The target is a DUF6884 domain-containing protein from Albimonas.

Target sequence: MTIREGRRVDVLHLVSGGARQQPRAEAARDLYDGLWFRSARARAERAGDAWFILSARHGLLEPEARVQPYADRLDGRSAAALRAWVTLTTERMERMLPEAGRVVVLCDRDPPPELLRWLRVRYPEVETPLAGLNIAAQVLHMARDADRVMRAPPARRLARMA

Starting antibody Fv, numbered sequentially along each chain: VH: EVQLVESGGGLVQPGGSLRLSCATSGYTSDRATLHWMRQAPGKGLEWVAGIAVLFGRTSYADSVKGRFTISVDKSKNTLYLQMNSLRAEDTAVYYCARLDFTHKDGAPQLRDVWGQGTLVTVSS VL: DIQMTQSPSSLSASVGDRVTITCRASQDIFGFLNWYQQKPGKAPKLLIYYADNLYSGVPSRFSGSGSGTDYTLTISSLQPEDFATYYCQQYYGGPRTFGAGTKVEIK

The predicted pose of the binder on its target:
């Protein structure tokens, strides 16, 4: 099979993994089982395009990748350790992400700025719709925004609708 | 051990076309990136094009956009560079390279492998 | 495109000398920088990746440093086999770009 023009998606979702994990190896999409992650997964899958998981241990994961539970966290890392994670994550993104018109980053905490800068160099639009919201507001936003992704974009006032 | 062998170089007139091939000694990883670099005689290195194999995401230097096409045939373990509308400034030794990023013993490991190059001469 | 300004363009040094080669990027590249060594008639070989990580099999006399726009390759004690041209390459941008190269000559 010759690869000349790769898969292109309209919207690519990047979803942070949650702290709550199943006790045994699972597909990555099933490893994280907290409410926040399930809400983000539901939004990403309802959009019907490609999505990937940002993992504190592995950098970037395909949803179907088999993964052991782990305890690694990004919070509390030194600047050097966080730089190492960004390096790992962007190298995997370079190898694994498709072309896209738009990237939607769903993180319960702000991602490292360097990651967003890397994405903005490579993609025409990069959105962080959960920035500035607390966890409860993020969950509500993802539930309502999933319905709105299928419609024309002019009204982006999900926080007021809550 | 992975080895890369370029072929298909030669003499071509301006405006002509040429296809370079890069055969691997093994199967092409879905998580590899493959690249073409070039070096004009007596000059420095220039990156030309890259492809991320998994979903086929490509990128090109501005100097070759619209004229060159990078592709991979997984069944033949072969990387290609289709070069159209060739110009004198495209004269160079062309190298293919494979970059993998793997984990070993919990640490990331980079594998960087280059071919020996193939000469393309664009001249009247 | 991110331009890489490499200096010096050439240098001569004796065996045992400490050699320093620099690259400056036209914008912050956040450590996404490699160093390559190329000998005449050969393909380049990777020495340093991610600014300061020594590639497998490369002698420990090679080291990299830097951040932001300014990056340095150091050879702590030059050996006869280090006669070569050295290139930096940034890969932060979508297109990768190389510096113009530094030719190191052994006296």
């Amino acid at each position: 099979m010759t690869i000349r023009e790769g898969r292109r998606v309209d919207v690519l979702h990047l979803v942070s993994g949650g702290a709550r994990q199943q006790p045994r190896a699972e597909a990555a999409r099933d490893l994280y089982d907290g409410l926040w992650f399930r809400s983000a997964r539901a939004r990403a899958e309802r959009a019907g395009d490609a999505w990937f998981i940002l993992s504190a241990r592995h950098g970037l994961l395909e949803p179907e990748a088999r993964v052991q539970p782990y305890a690694d966290r990004l919070d509390g890392r030194s600047a050097a350790a966080l730089r190492a994670w960004v390096t790992l994550t962007t190298e995997r993104m370079e190898r694994m992400l498709p072309e896209a018109g738009r990237v939607v980053v769903l993180c319960d905490r702000d991602p490292p700025p360097e990651l967003l800068r890397w994405l903005r160099v490579r993609y025409p639009e990069v959105e962080t719709p959960l920035a500035g919201l607390n966890i409860a507001a993020q969950v509500l936003h993802m539930a309502r925004d999933a319905d709105r992704v299928m419609r024309a974009p002019p009204a982006r006032r999900l926080a007021r609708m809550a | 051990e992975v080895q890369l062998v370029e072929s298909g170089g030669g003499l071509v007139q301006p405006g002509g076309s040429l296809r370079l091939s890069c055969a691997t000694s093994g199967y092409t990883s879905d998580r590899a990136t493959l690249h073409w670099m070039r070096q004009a005689p007596g000059k420095g290195l220039e990156w030309v094009a890259g492809i991320a194999v998994l979903f086929g995401r490509t990128s090109y230097a501005d100097s070759v956009k619209g004229r060159f096409t990078i592709s991979v045939d997984k069944s033949k373990n072969t990387l290609y560079l289709q070069m159209n509308s060739l110009r004198a400034e495209d004269t160079a030794v062309y190298y293919c390279a494979r970059l993998d990023f793997t984990h070993k013993d919990g640490a990331p490991q980079l594998r960087d492998v280059w071919g020996q190059g193939t000469l393309v001469t664009v001249s009247s | 495109d991110i331009q890489m300004t490499q200096s010096p363009s050439s240098l001569s040094a004796s065996v045992g000398d400490r050699v320093t080669i620099t690259c400056r990027a036209s914008q912050d590249i956040f450590g996404f920088l490699n160093w390559y060594q190329q000998k005449p008639g050969k393909a380049p070989k990777l020495l340093i990746y991610y600014a300061d990580n020594l590639y497998s099999g490369v002698p420990s006399r090679f080291s990299g440093s830097g951040s932001g726009t300014d990056y340095t390759l150091t050879i702590s004690s030059l050996q006869p086999e280090d006669f070569a041209t050295y290139y930096c390459q940034q890969y932060y941008g979508g297109p990768r770009t190389f510096g113009a190269g530094t030719k190191v000559e052994i006296k």

All structures and effects described here are model predictions, and none has been tested by experiment.

How does a mutant with heavy R57E + heavy F101Y + light Y91W + light Y92E compare with the starting design?

Result: It ranks far lower, and no reliable complex is predicted. In the starting design, heavy R57 in CDR-H2 hydrogen-bonds to the backbone of target E94 and L97, while heavy F101 in CDR-H3 rests against target L88, E91 and R95. Light Y91 and Y92 in CDR-L3 both make backbone hydrogen bonds with target R122. Any of these substitutions could contribute to the loss.

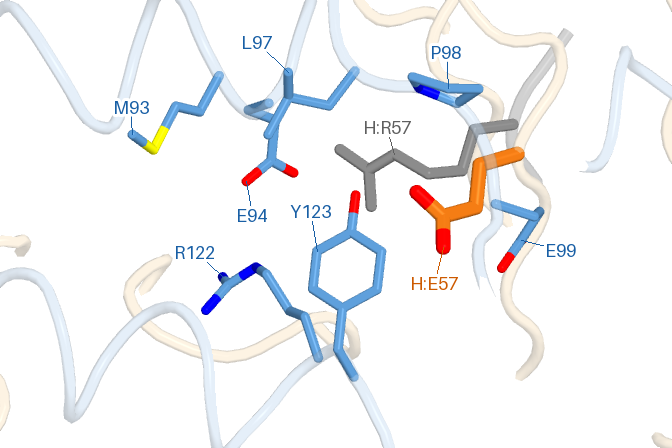
Heavy R57E laid onto the earlier pose near target E94, L97 and E99, with the old side chain gray, the new one orange and target residues blue. Here and below, any dashes link polar atoms that lie close in one sampled model; some don't hold up in repeat predictions, and the text doesn't count them.

What happens with heavy L54F alone?

Result: The mutant is a much poorer predicted binder, with no dependable pose. Heavy L54 in CDR-H2 lies against target M96. Phenylalanine is also hydrophobic, but its broad, rigid ring may not fit where the branched leucine does.

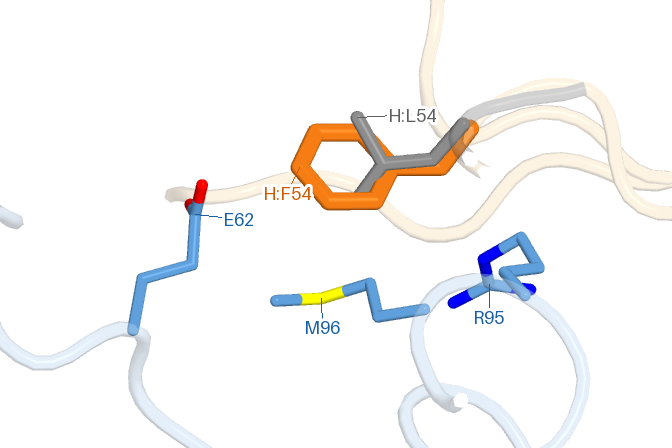
Heavy L54F with target E62, R95 and M96.

How does heavy R31K + heavy F55Y + heavy R57W + light G94R fare?

Result: It is far inferior by the score, and the model cannot place it with confidence. The substitutions alter heavy R31, which forms a salt bridge from CDR-H1 to target E62, and heavy F55, which covers target R7, M96 and P98. They also remove the heavy R57 side chain and add bulk at light G94, which only grazes target V121 and R122. Their effects cannot be separated here.

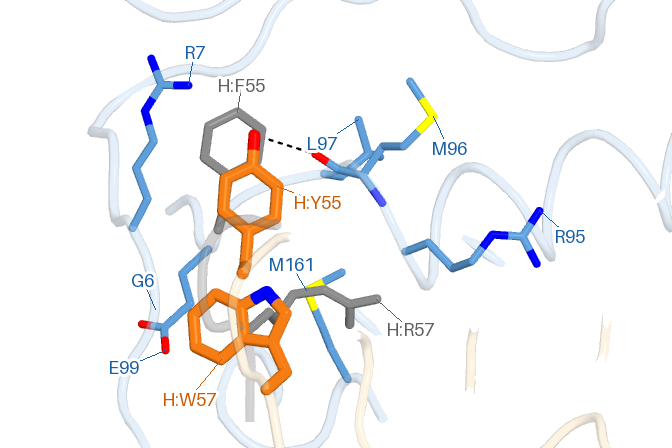
Heavy F55Y and heavy R57W with target R7, M96, L97 and E99.

What does light Y92F do?

Result: This mutant is a better predicted binder and becomes the running best. The ring keeps its contact with target R117 and trades target V121 for W118, while the backbone hydrogen bond with target R122 remains. Losing the hydroxyl probably lets the ring settle more comfortably beside the tryptophan.

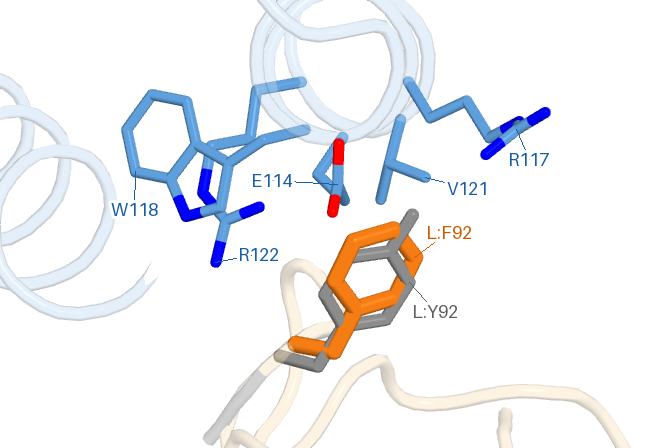
Light Y92F with target R117, W118, V121 and R122.

How does heavy G56A affect the running best?

Result: It ranks lower. The glycine in CDR-H2 only brushes target G6, whereas alanine touches target I3 and E5 and makes a backbone hydrogen bond with G6. Light R96 also gains a salt bridge with target E94. However, heavy R57 loses both its salt bridge and its hydrogen bond to that glutamate, and heavy F101 leaves target L88. These losses may outweigh the gains.

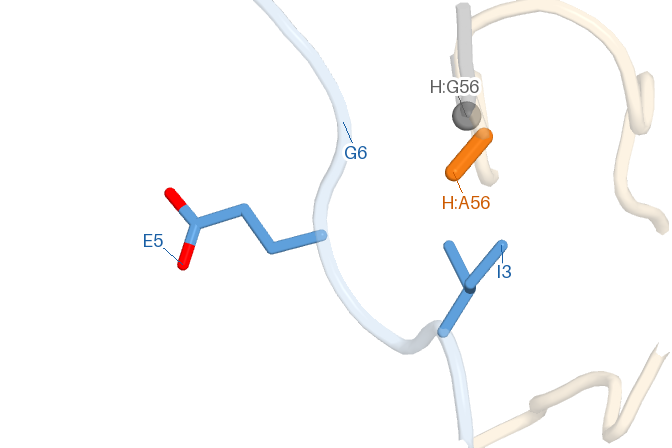
Heavy G56A with target I3, E5 and G6.

Where does heavy R57I + heavy F101I + light F30N + light Y91W rank?

Result: It ranks far lower than the running best and has no trustworthy pose. Isoleucine cannot reproduce the polar bonds of heavy R57. The mutant also gives up the rings of heavy F101 and of light F30, which sits in CDR-L1 against target E114 and R117, and it enlarges light 91. Every mutant so far that replaces heavy R57 has lost its pose, though always with other substitutions present.

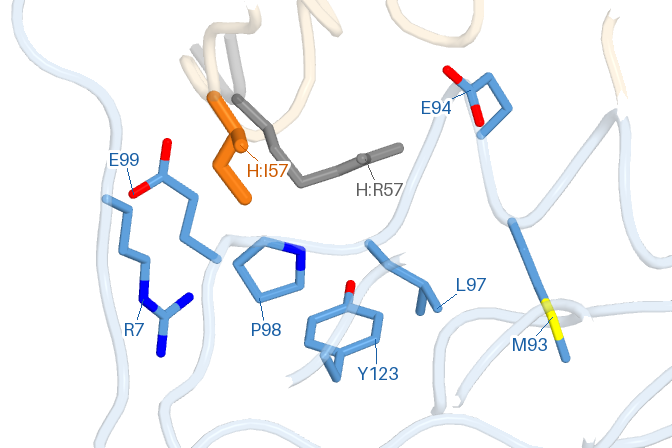
Heavy R57I laid onto the earlier pose near target E94, L97, P98 and E99.

What is the effect of light F30Y?

Result: The score is about level, so the running best stays. Tyrosine lies against target E114 and R117 just as phenylalanine does, and its hydroxyl finds no new bond. Heavy F101 loses target L88 and light F32 loses target V86, at little apparent cost.

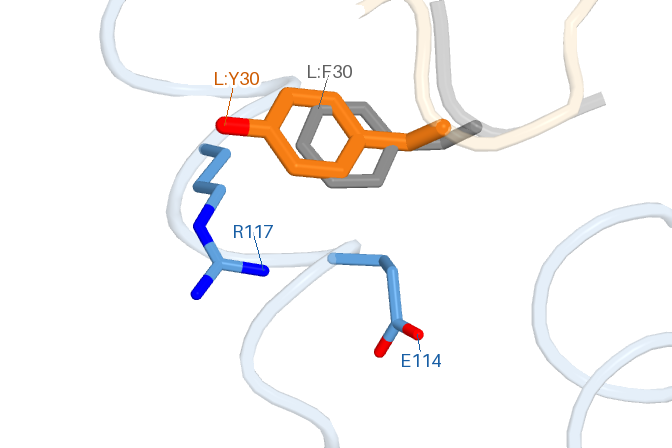
Light F30Y with target E114 and R117.

And light F30H?

Result: The mutant is inferior by the score. Histidine keeps target R117 but loses E114, and light F92 comes away from target W118. New contacts, from heavy P108 to target L88 and from light Y49 to target T87, do not make up the difference. A smaller, more polar ring seems less suited to packing against this stretch of helix.

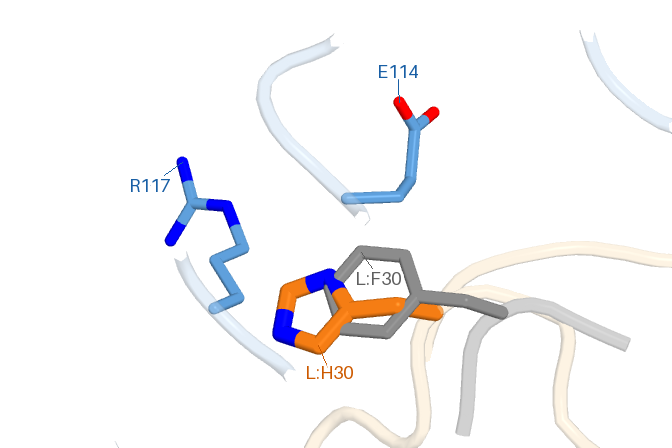
Light F30H with target E114 and R117.

How does heavy G56Y compare?

Result: It ranks about the same as the running best and is not kept. The tyrosine only skims target E5 and G6. Heavy R57 loses target P98, light F32 loses target V86, and light F92 loses target W118. Since this large ring is tolerated, simple crowding is unlikely to explain the alanine result. One difference is that heavy R57 keeps its bonds to target E94 here.

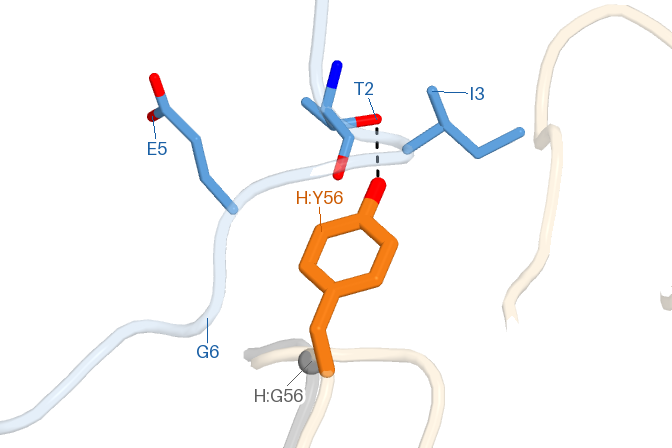
Heavy G56Y with target T2, I3, E5 and G6.

What follows from light F30I?

Result: It is a far better predicted binder and becomes the running best, alongside light Y92F. Isoleucine stays on target E114 but releases R117, which now forms a backbone hydrogen bond with light D28. Light F32 loses target V86. Phenylalanine, tyrosine and histidine at light 30 all lean on target R117, so a compact aliphatic side chain plausibly frees that arginine while keeping the E114 contact that histidine loses.

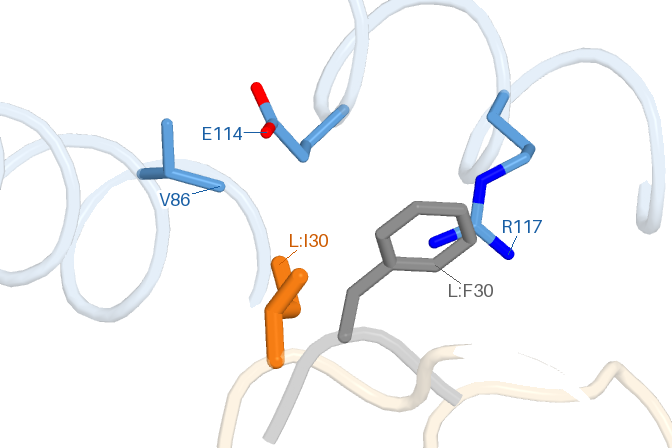
Light F30I with target V86, E114 and R117.

What does heavy R57E do on its own?

Result: The mutant is far inferior by the score, with no reliable complex. The arginine hydrogen-bonds to the backbone of target E94 and L97, forms a salt bridge with E94, and lies along target P98 and E99. Glutamate cannot donate those hydrogen bonds and would bring negative charge near two target glutamates. The arginine therefore looks like an anchor despite its closeness to target R122, and its replacement may explain much of the earlier losses of pose.

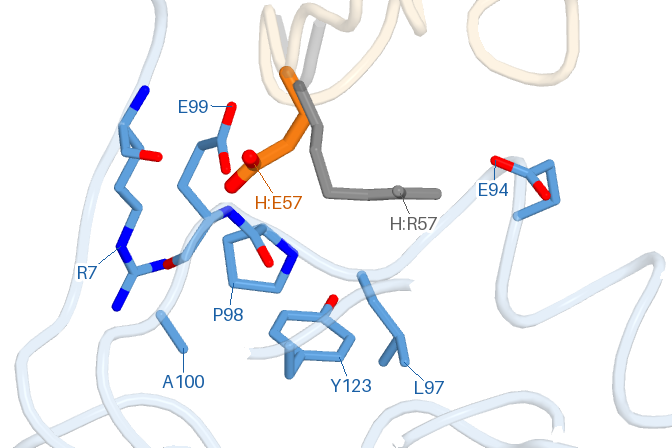
Heavy R57E laid onto the earlier pose near target E94, L97, P98 and E99.

How does heavy R31Y + light I30Y + light G31Y + light F92Y perform?

Result: It ranks far lower, although it still has a pose. Heavy Y31 exchanges the salt bridge with target E62 for a hydrogen bond, and light Y31 adds packing on target R83. Light Y30 returns a ring to target R117, and the light D28 hydrogen bond disappears. Light Y92 shifts from target W118 back to V121. Undoing both earlier gains is a likely cause, but no single substitution can be blamed.

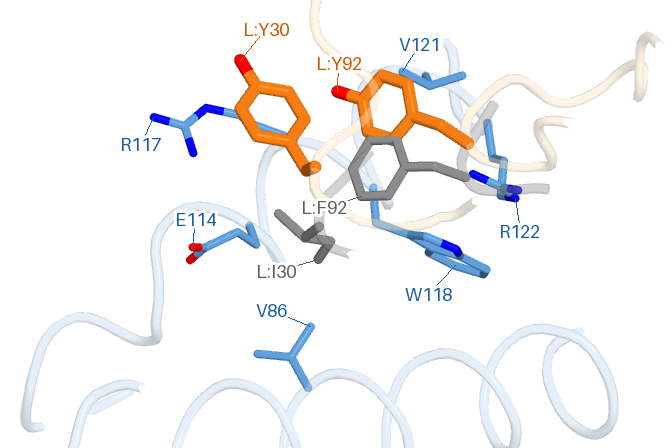
Light F92Y and light I30Y with target E114, R117, W118 and V121.

What about heavy F55Y alone?

Result: It is a comparable predicted binder, and the running best is unchanged. Tyrosine preserves the backbone hydrogen bond with target R7 and the packing on target M96 and P98, while its side chain touches target R160 instead of R7. This tolerance suggests that heavy F55Y is not the main problem in the earlier combination containing it.

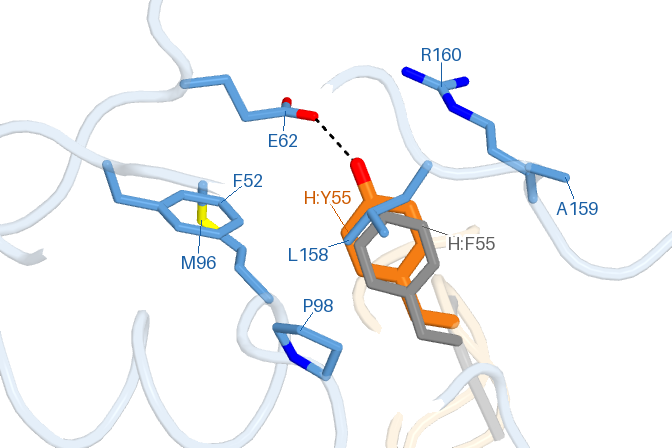
Heavy F55Y with target M96, P98, L158 and R160.

How does heavy F55N fare?

Result: The mutant is a much poorer predicted binder. Asparagine hydrogen-bonds to the backbone of target R95 and L97, but the packing on target R7, M96 and P98 and the backbone bond with R7 are gone. Heavy R57 also loses its salt bridge with target E94, and heavy T58 its backbone hydrogen bond with target E99. Light I30 and Y50 gain contacts with target R117 and R83, respectively. An aromatic ring at heavy 55 appears to seat CDR-H2 in a way that a small polar group cannot.

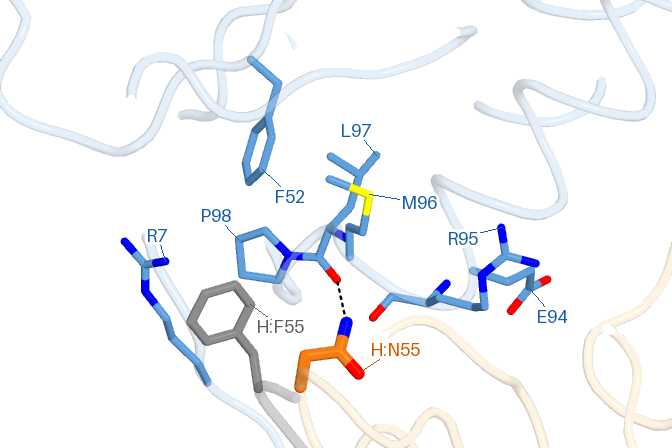
Heavy F55N with target R7, R95, M96, L97 and P98.

What is the outcome of heavy L99D + light F32L + light Y91R + light G94R?

Result: It is superior by the score and becomes the running best. Heavy D99 in CDR-H3 forms a salt bridge with target R95, where leucine made a backbone hydrogen bond. Light R91 gives up its backbone bond with target R122 and pairs with target E91. Light R94 pairs with target E94 and packs on V121 and R122, where glycine made little contact. Light L32 touches target T87 in place of T90 and W118.

Each new charge also has a like-charged neighbor: heavy D99 is near target E91, light R91 near target R95, and light R94 near target R122. Heavy G56 gains a backbone bond with target G6, while heavy R31 and light G93 lose theirs with target R95 and R122. Charge pairing plausibly outweighs these costs, but the credit belongs to the set as a whole.

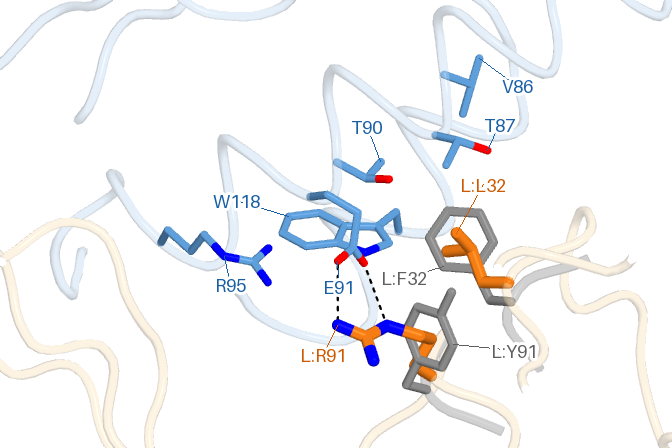
Light F32L and light Y91R with target T87, T90, E91, R95 and W118.

This mutant is the best overall. It carries heavy L99D + light F30I + light F32L + light Y91R + light Y92F + light G94R, ranks far higher than the starting design, and has a confidently predicted interface.

Final sequence: VH: EVQLVESGGGLVQPGGSLRLSCATSGYTSDRATLHWMRQAPGKGLEWVAGIAVLFGRTSYADSVKGRFTISVDKSKNTLYLQMNSLRAEDTAVYYCARDDFTHKDGAPQLRDVWGQGTLVTVSS VL: DIQMTQSPSSLSASVGDRVTITCRASQDIIGLLNWYQQKPGKAPKLLIYYADNLYSGVPSRFSGSGSGTDYTLTISSLQPEDFATYYCQQRFGRPRTFGAGTKVEIK

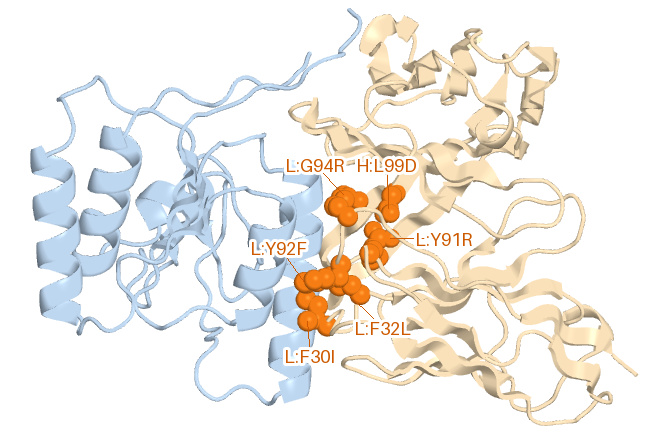
The final complex, with the target pale blue, the binder pale orange and the side chains that differ from the start as orange spheres.

The predictions favor a binder that holds target E94 through E99 with CDR-H2. That means arginine at heavy 57 for target E94 and the nearby backbone, phenylalanine or tyrosine at heavy 55 over target M96 and P98, and leucine at heavy 54. Glycine serves at heavy 56, where tyrosine adds nothing. Heavy V72 and K74 in the framework also make backbone bonds with the target's N-terminus, though neither is varied.

Along target E114 to R122, the predictions favor isoleucine at light 30, leaving target R117 available to light D28, and phenylalanine at light 92 beside target W118. The charged face of target E91, E94 and R95 appears to suit arginines at light 91 and 94 and aspartate at heavy 99, judged only together and with leucine at light 32. The predictions argue against replacing heavy R57, especially with an acid, and against phenylalanine at heavy 54, asparagine at heavy 55, alanine at heavy 56 and rings at light 30.